Engineer: The target is a KfrA N-terminal DNA-binding domain-containing protein from Bacteroidota, possibly just one domain of it: MQEENDKRFGGILGGLKRLIFNDAPGPVSPKPEEVAKTVTPVREEQPAPPAPAPAPVSNFTESSHEQSSIDEQELIQKIYQLFESINKPGVDFFELWNAAEKMGGPTPVNIQNAYTTLSILGLSKEMAMKTGREYLQEIDQKIKADVQSKQQEKDHLVLQLQQEKASLQSKESELEKQILNLQKALQDTKAQLTQVDSKYTKPIFILDDKMRVGLSALAIVNKEINAVLNTVEHSVK

The starting design is a 76-residue minibinder: MTLAEIMYLILSVAAPQQGRKWARADREGSTPADRRLRRRFLRRYRRALRAARQVAREEASGGGSESSLRAIVRSA

Modelled complex:
């Protein structure tokens, strides 16, 4: 944890120094002053070549590292804009720090050499210390405010998550009850279906039998009546 | 690096950084104090360039360039 934070902070610090002090991080053709004239970002052209290298088949850990690198660049840019918003006219701590960095880093020798020349420009030790402390305090305050805003946004999302889970659990329980009710209704209908044949089979059979007997009786009566009619036709004069 | 080379390096770093500060101040509405600081910086910058050139001349001739720089710094 401590070593991982040191790596992240060091990378952010290095990128920030390059933006503040006019050194682009390892670029082939950096043109910061030309970029300031052109406001249009070329974001679409940058990500093309290395994107295929990230293997989605890779472990989650590699994806996490790439996500961290992208977040790191966005953080660096945001902090740079913060420095721009608080940076005030006059030769102060930033000039001393930048000069020392250009000489190889803020060693005691480099700081002394930078200070000697910057003092010709009006920098005093008191001003360097005062402005350095003021910039630190202003950056601390603005970053803490941003972190607090992010915390509030996170808390809101957590609450939304809990509310949506409760709603879905309630809907799940209601649907389970409806399934049980429908299963019972289906079982009742199946039972009714097995009973329907026995309800009607015997009455239908009885009616078929009565129709058969009735037609037979009609045939007998028909024959008898025809015989009598035939007798009447021939015997009555 | 020579003393003159160190001075030129530091001045080459300071000027663009001040330019960015002044561009920001212009966008937000420069105060009279800001404009006084800018004019003062430009005067001092010209003086510092002259000092660096003098130090470079003394280094080329083998003179005591460090004592000249100390005098310039003391007068600032």
């Amino acid at each position: 944890m401590q070593e991982e934070n040191d790596k992240r902070f060091g990378g952010i610090l290095g990128g920030l120094k390059r933006l503040i002090f006019n050194d682009a991080p390892g670029p082939v053709s950096p043109k910061p002053e030309e970029v300031a004239k052109t406001v249009t970002p070329v974001r679409e052209e940058q990500p093309a070549p290395p994107a295929p290298a990230p293997a989605p088949v890779s472990n989650f850990t590699e994806s996490s590292h790439e996500q961290s690198s992208i977040d790191e660049q966005e953080l660096i840019q945001k902090i740079y804009q913060l420095f721009e918003s608080i940076n005030k006219p006059g030769v102060d701590f930033f000039e001393l720090w930048n000069a020392a960095e250009k000489m190889g880093g803020p060693t005691p020798v480099n700081i002394q050499n930078a200070y000697t020349t910057l003092s010709i420009l009006g920098l005093s030790k008191e001003m360097a210390m005062k402005t350095g402390r003021e910039y630190l305090q202003e950056i601390d305050q603005k970053i803490k405010a941003d972190v607090q805003s992010k915390q509030q946004e996170k808390d809101h999302l957590v609450l939304q998550l809990q509310q949506e889970k409760a709603s879905l659990q309630s809907k799940e329980s209601e649907l389970e009850k409806q399934i049980l009710n429908l299963q019972k209704a289906l079982q009742d209908t199946k039972a009714q279906l097995t009973q329907v044949d026995s309800k009607y089979t015997k009455p239908i059979f009885i009616l078929d039998d009565k129709m058969r007997v009735g037609l037979s009786a009609l045939a007998i009566v028909n024959k008898e009546i025809n015989a009598v009619l035939n007798t009447v036709e021939h015997s009555v004069k | 690096m020579t003393l003159a080379e160190i001075m030129y390096l530091i001045l080459s770093v300071a000027a663009p950084q001040q330019g960015r500060k002044w561009a920001r101040a212009d966008r937000e509405g420069s105060t009279p104090a800001d404009r006084r600081l800018r004019r003062r910086f430009l005067r001092r910058y010209r003086r510092a360039l002259r000092a660096a050139r003098q130090v470079a001349r003394e280094e080329a001739s083998g003179g005591g360039s460090e004592s000249s720089l100390r005098a310039i710094v003391r007068s600032a």

Where does it sit?

Analyst: Binder helix 1 lies along target residues from Glu84 to Leu121, including the Asn87 to Asp92 loop. Helices 2 and 3 meet the target around Ile120. All structures and outcomes here are computed predictions of the interface, not measurements. Each variant is compared with the parent, the best design so far.

Engineer: In binder helix 2, Tyr45 rests against the target's Leu121. What does Y45H do?

Analyst: It is predicted to bind more weakly, and no reliable pose emerges. The smaller, more polar histidine probably covers leucine less well.

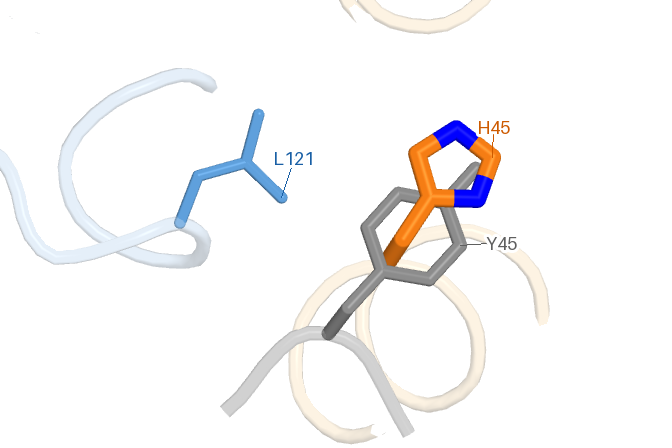
Y45H beside target Leu121, with the old side chain gray, the new one orange and target residues blue. In every panel, a dashed line is a polar contact in that particular model; the description keeps to bonds found in a majority of the models.

Engineer: Its neighbor Arg44 packs against target Leu121 and Gly122. And R44E?

Analyst: The calculation strongly disfavors it and cannot place the binder confidently. Glutamate shortens the side chain and reverses its charge, and either could matter.

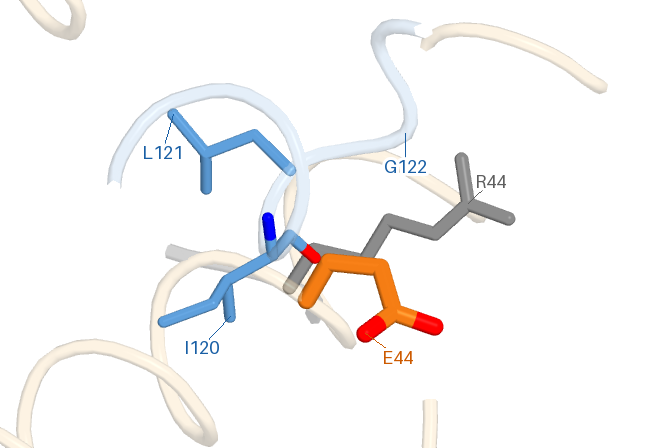
R44E with target Ile120, Leu121 and Gly122.

Engineer: In helix 1, Ile10 contacts target Ala99, Met103, Ala114, Thr117 and Leu118. How does I10T fare?

Analyst: It is predicted to bind more tightly and becomes the parent. Threonine keeps those contacts except Met103, while binder Leu9 gains target Lys102 and binder Val13 gains target Ala99. A smaller branched residue may let the helix settle closer.

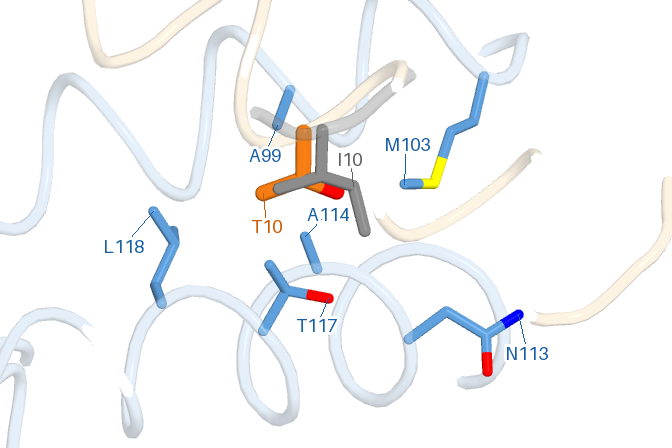
I10T among target Ala99, Met103, Asn113, Ala114, Thr117 and Leu118.

Engineer: What about S30A, at a binder loop serine with no lasting target contact?

Analyst: Predicted binding is about the same, so serine stays. Alanine makes no steady contact either.

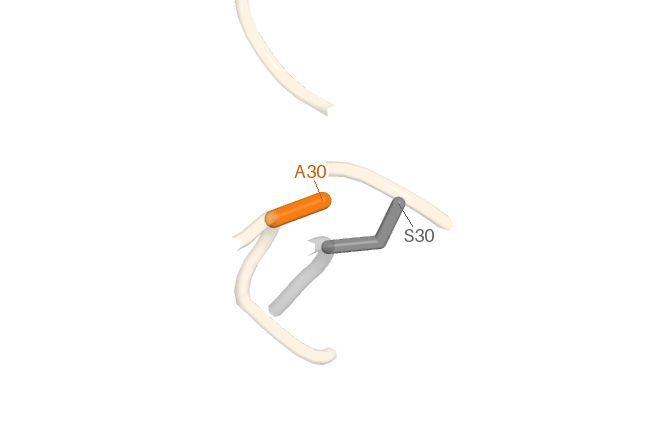
S30A, with the old binder laid onto the new pose and no target residue close enough to draw.

Engineer: Thr10 now sits against target Ala99, Ala114, Thr117 and Leu118. What happens with T10F?

Analyst: It is expected to be a much weaker binder, with no dependable pose. Since threonine also beats isoleucine, the likely explanation is too little room for an aromatic ring.

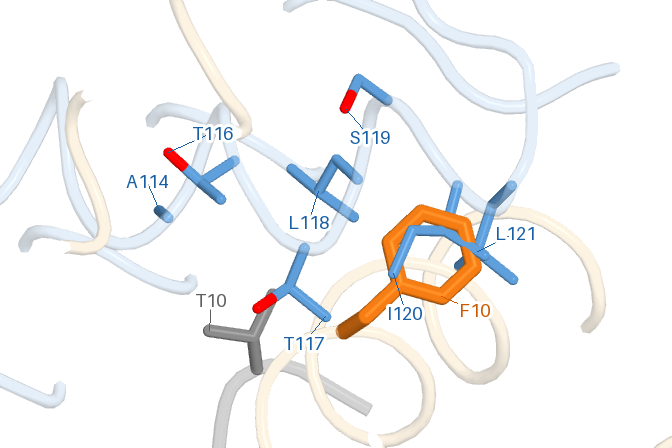
T10F laid onto the parent's pose, with target Ala114 and Thr116 through Leu121.

Engineer: Binder Ala14 only grazes target Glu95, Leu118 and Leu121. How about A14L?

Analyst: That is a far poorer predicted binder, and its placement is uncertain. Light contact need not mean spare room: leucine may push helix 1 off the surface.

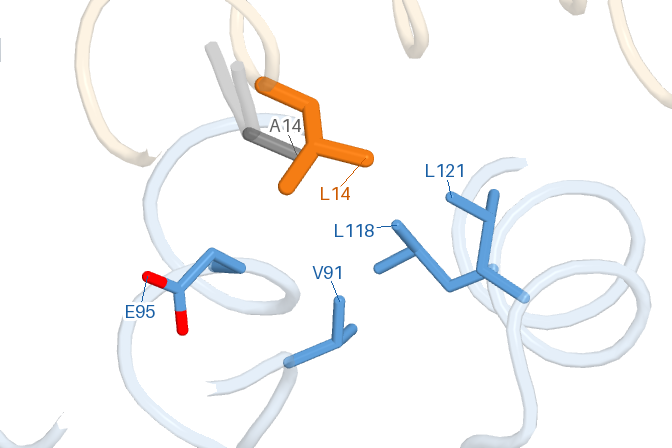
A14L with target Val91, Glu95, Leu118 and Leu121.

Engineer: Binder Gln18 packs against target Gly90 and Val91, and hydrogen-bonds to Glu95 and the Gly90 backbone. What comes of Q18T?

Analyst: The calculation has no real preference, and glutamine stays. Threonine makes no steady contact, and binder Gln17 loses its packing on target Glu95. Those interactions apparently add little, perhaps because water can satisfy the same polar groups.

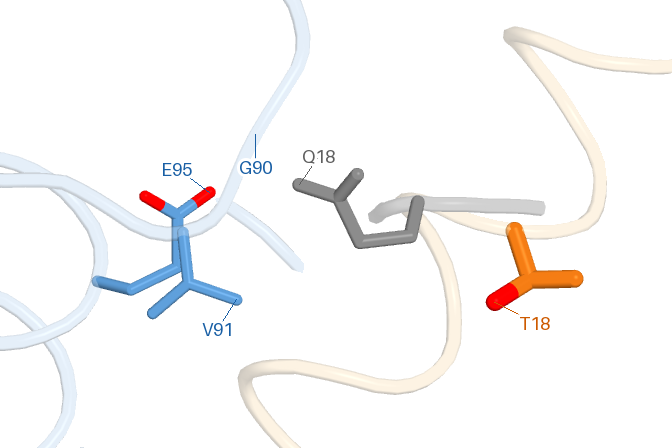
Q18T with target Gly90, Val91 and Glu95.

Engineer: Back at binder Arg44, against target Leu121 and Gly122, what does R44Q give?

Analyst: It is predicted to bind far more weakly. Glutamine still touches Leu121 but loses Gly122, and the pose shifts. Glutamine is neutral, so an added negative charge is unlikely to be the whole problem with glutamate.

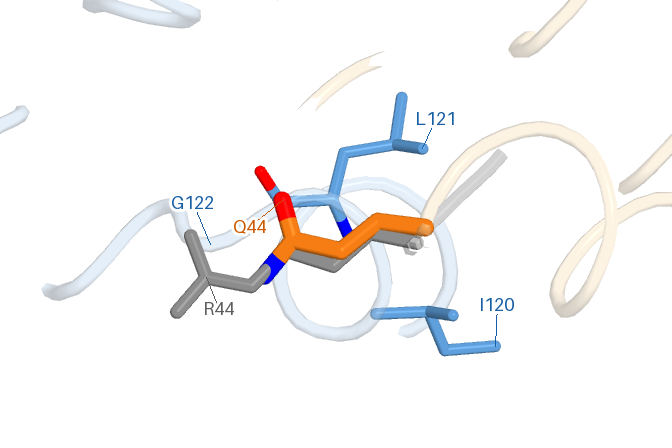
R44Q with target Ile120, Leu121 and Gly122.

Engineer: Binder Leu11 lies on target Thr117 and Leu121. And L11F?

Analyst: Expected binding is essentially unchanged, so leucine remains. Phenylalanine keeps the same partners, while binder Met7 gains target Thr117 and binder Thr10 loses target Ala114. Either large hydrophobic side chain seems able to cover this patch.

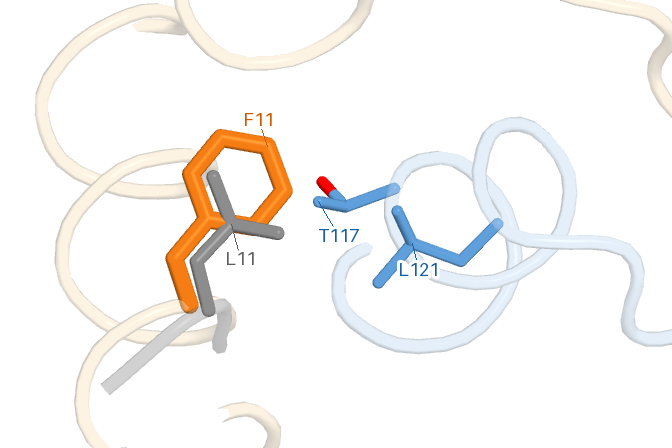
L11F with target Thr117 and Leu121.

Engineer: What if R44V replaces the arginine that meets target Leu121 and Gly122?

Analyst: It is heavily disfavored by the calculation and yields no trustworthy pose. Acidic, neutral polar and short hydrophobic replacements all fare badly, suggesting that arginine's length, charge or both matter. Its contacts include no salt bridge to the target, so they don't establish a role for charge.

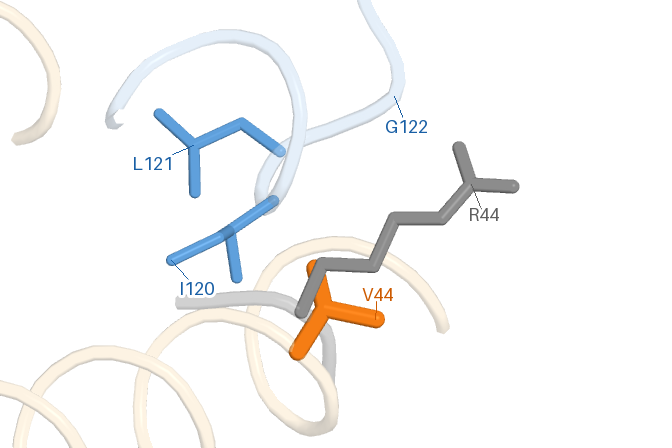
R44V laid onto the parent's pose, with target Ile120, Leu121 and Gly122.

Engineer: In the parent, Ile6 touches target Asn113. How does I6Q compare?

Analyst: It is an equally good predicted binder, and isoleucine is kept. Glutamine packs against target Met103 and Asn113 and hydrogen-bonds to Asn113, but binder Thr10 loses target Ala114. The gains and loss may cancel.

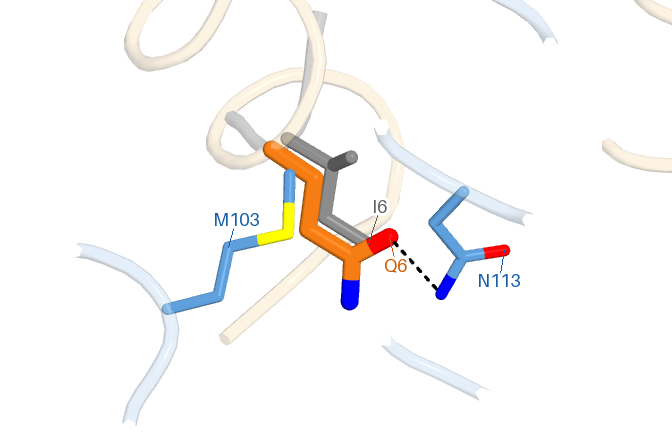
I6Q with target Met103 and Asn113.

Engineer: And L11A, where the binder's leucine covers target Thr117 and Leu121?

Analyst: Binding is predicted to be much weaker, with no well-defined pose. Given that phenylalanine is tolerated, alanine probably lacks the hydrophobic bulk this spot needs.

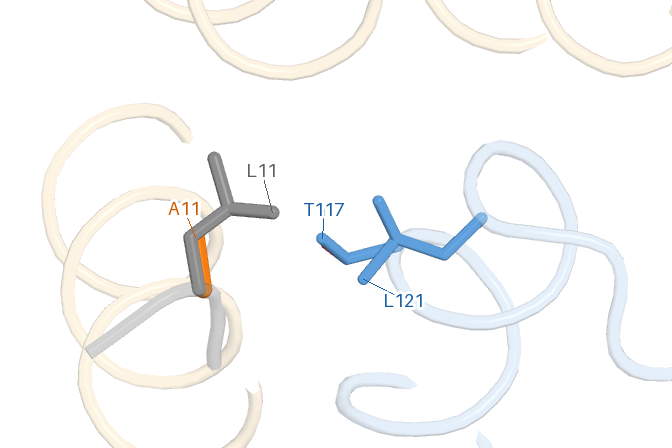
L11A with target Thr117 and Leu121.

Engineer: In helix 3, Ile72 just brushes target Ile120. What does I72E change?

Analyst: Predicted binding holds level, and the parent stands. Glutamate packs against Ile120, plausibly through its methylene groups, leaving its charge in water.

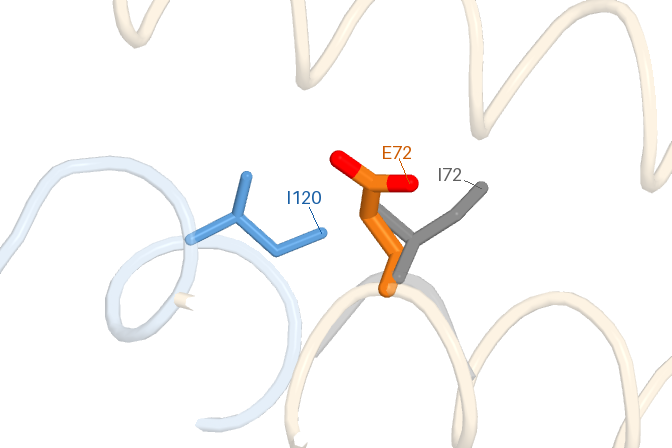
I72E with target Ile120.

Engineer: In helix 1, the parent's Arg24 makes only faint contact with target Ser85. What about R24K?

Analyst: It is favored by the calculation and is carried forward alongside I10T. Lysine packs against Ser85 and hydrogen-bonds to the target backbone at Ser85 and Asn87. The charge is the same, so its compact amino group may simply fit the carbonyls there better.

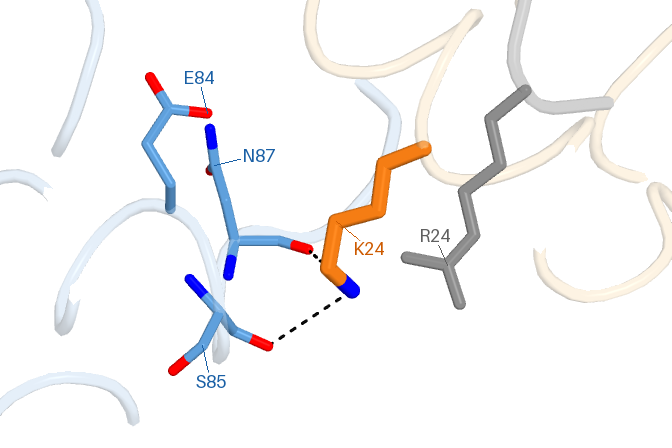
R24K with target Glu84, Ser85 and Asn87.

Engineer: Binder Gln17 packs against target Phe94 and Glu95 and hydrogen-bonds to Asn98. How does Q17M do?

Analyst: It is expected to be a stronger binder and joins I10T and R24K in the parent. Methionine packs against Phe94, Glu95 and Asn98. The Asn98 hydrogen bond goes, as does one from binder Lys21 to target Asn87, but flexible nonpolar packing beside the phenylalanine ring seems to outweigh them.

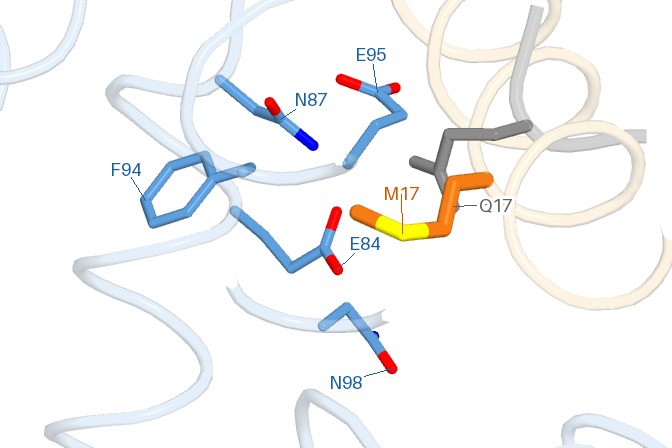
Q17M with target Glu84, Asn87, Phe94, Glu95 and Asn98.

Engineer: Binder Gln18 still contacts target Gly90, Val91 and Glu95. What follows from Q18R?

Analyst: It is a poorer predicted binder, so glutamine stays. Arginine finds no steady partner. Binder Met17 trades target Phe94 and Asn98 for Gly90, binder Lys21 loses its packing on target Asn87, and binder Val13 gains target Glu95. Binder Arg20 also comes near the like-charged target Arg8. Threonine loses the glutamine contacts without penalty, so this wider rearrangement is the likelier cause.

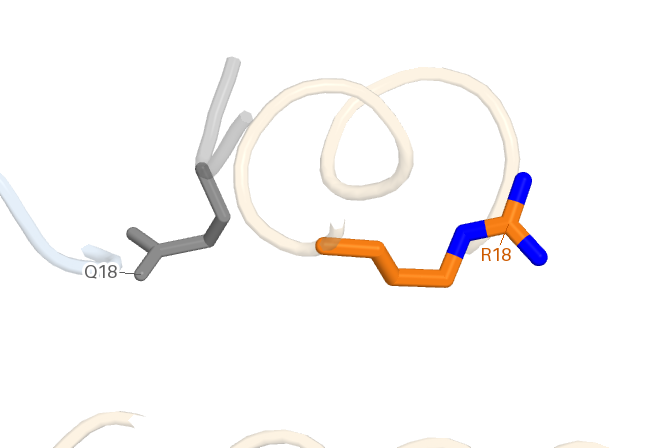
Q18R, with the old binder laid onto the new pose and no target residue near enough to draw.

Engineer: Ala71 in helix 3 has no consistent target contact. And A71R?

Analyst: The calculation rates it about equal, and it is not kept. Arginine also stays clear of the target. Binder Ala76 gains target Ile120 while binder Leu69 loses target Thr116, apparently an even exchange.

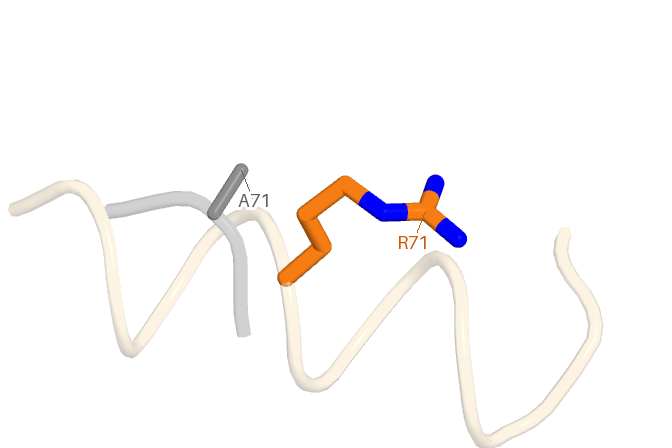
A71R, with no target residue within drawing range.

Engineer: Which design is best overall?

Analyst: The one carrying I10T, Q17M and R24K. It is predicted to bind far more tightly than the starting design, and its interface is modelled with confidence: MTLAEIMYLTLSVAAPMQGRKWAKADREGSTPADRRLRRRFLRRYRRALRAARQVAREEASGGGSESSLRAIVRSA

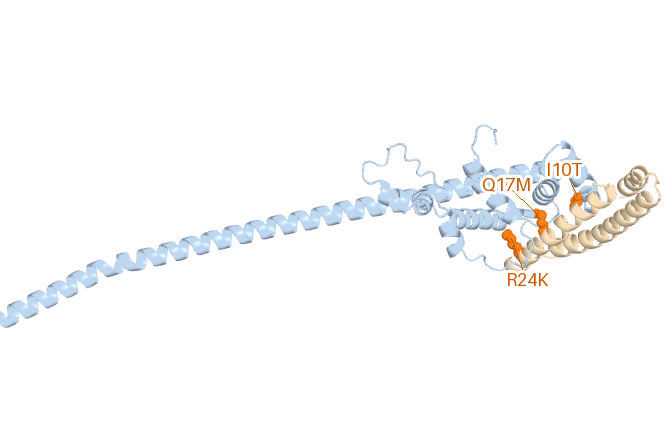
The final complex, with the target pale blue, the binder pale orange and the side chains that differ from the start as orange spheres.

Engineer: So what does this target want from a binder?

Analyst: The predictions favor close packing around target Thr117, Leu118 and Leu121. On the binder, that means a small threonine at 10, alanine at 14, and leucine or phenylalanine at 11. Helix 2 adds Arg44 and Tyr45 against target Leu121, and no tested replacement matches either.

They also favor methionine at binder position 17 beside target Phe94, and lysine at 24 to hydrogen-bond with the target backbone near Asn87. Binder Lys21 forms salt bridges with target Asp92 and Glu95, though no variant tests their worth.

Binder positions 6, 30, 71 and 72 accept the replacements tried, without predicted gain. The calculation argues against bulk at 10 or 14, alanine at 11, arginine at 18, histidine at 45, and giving up the arginine at 44.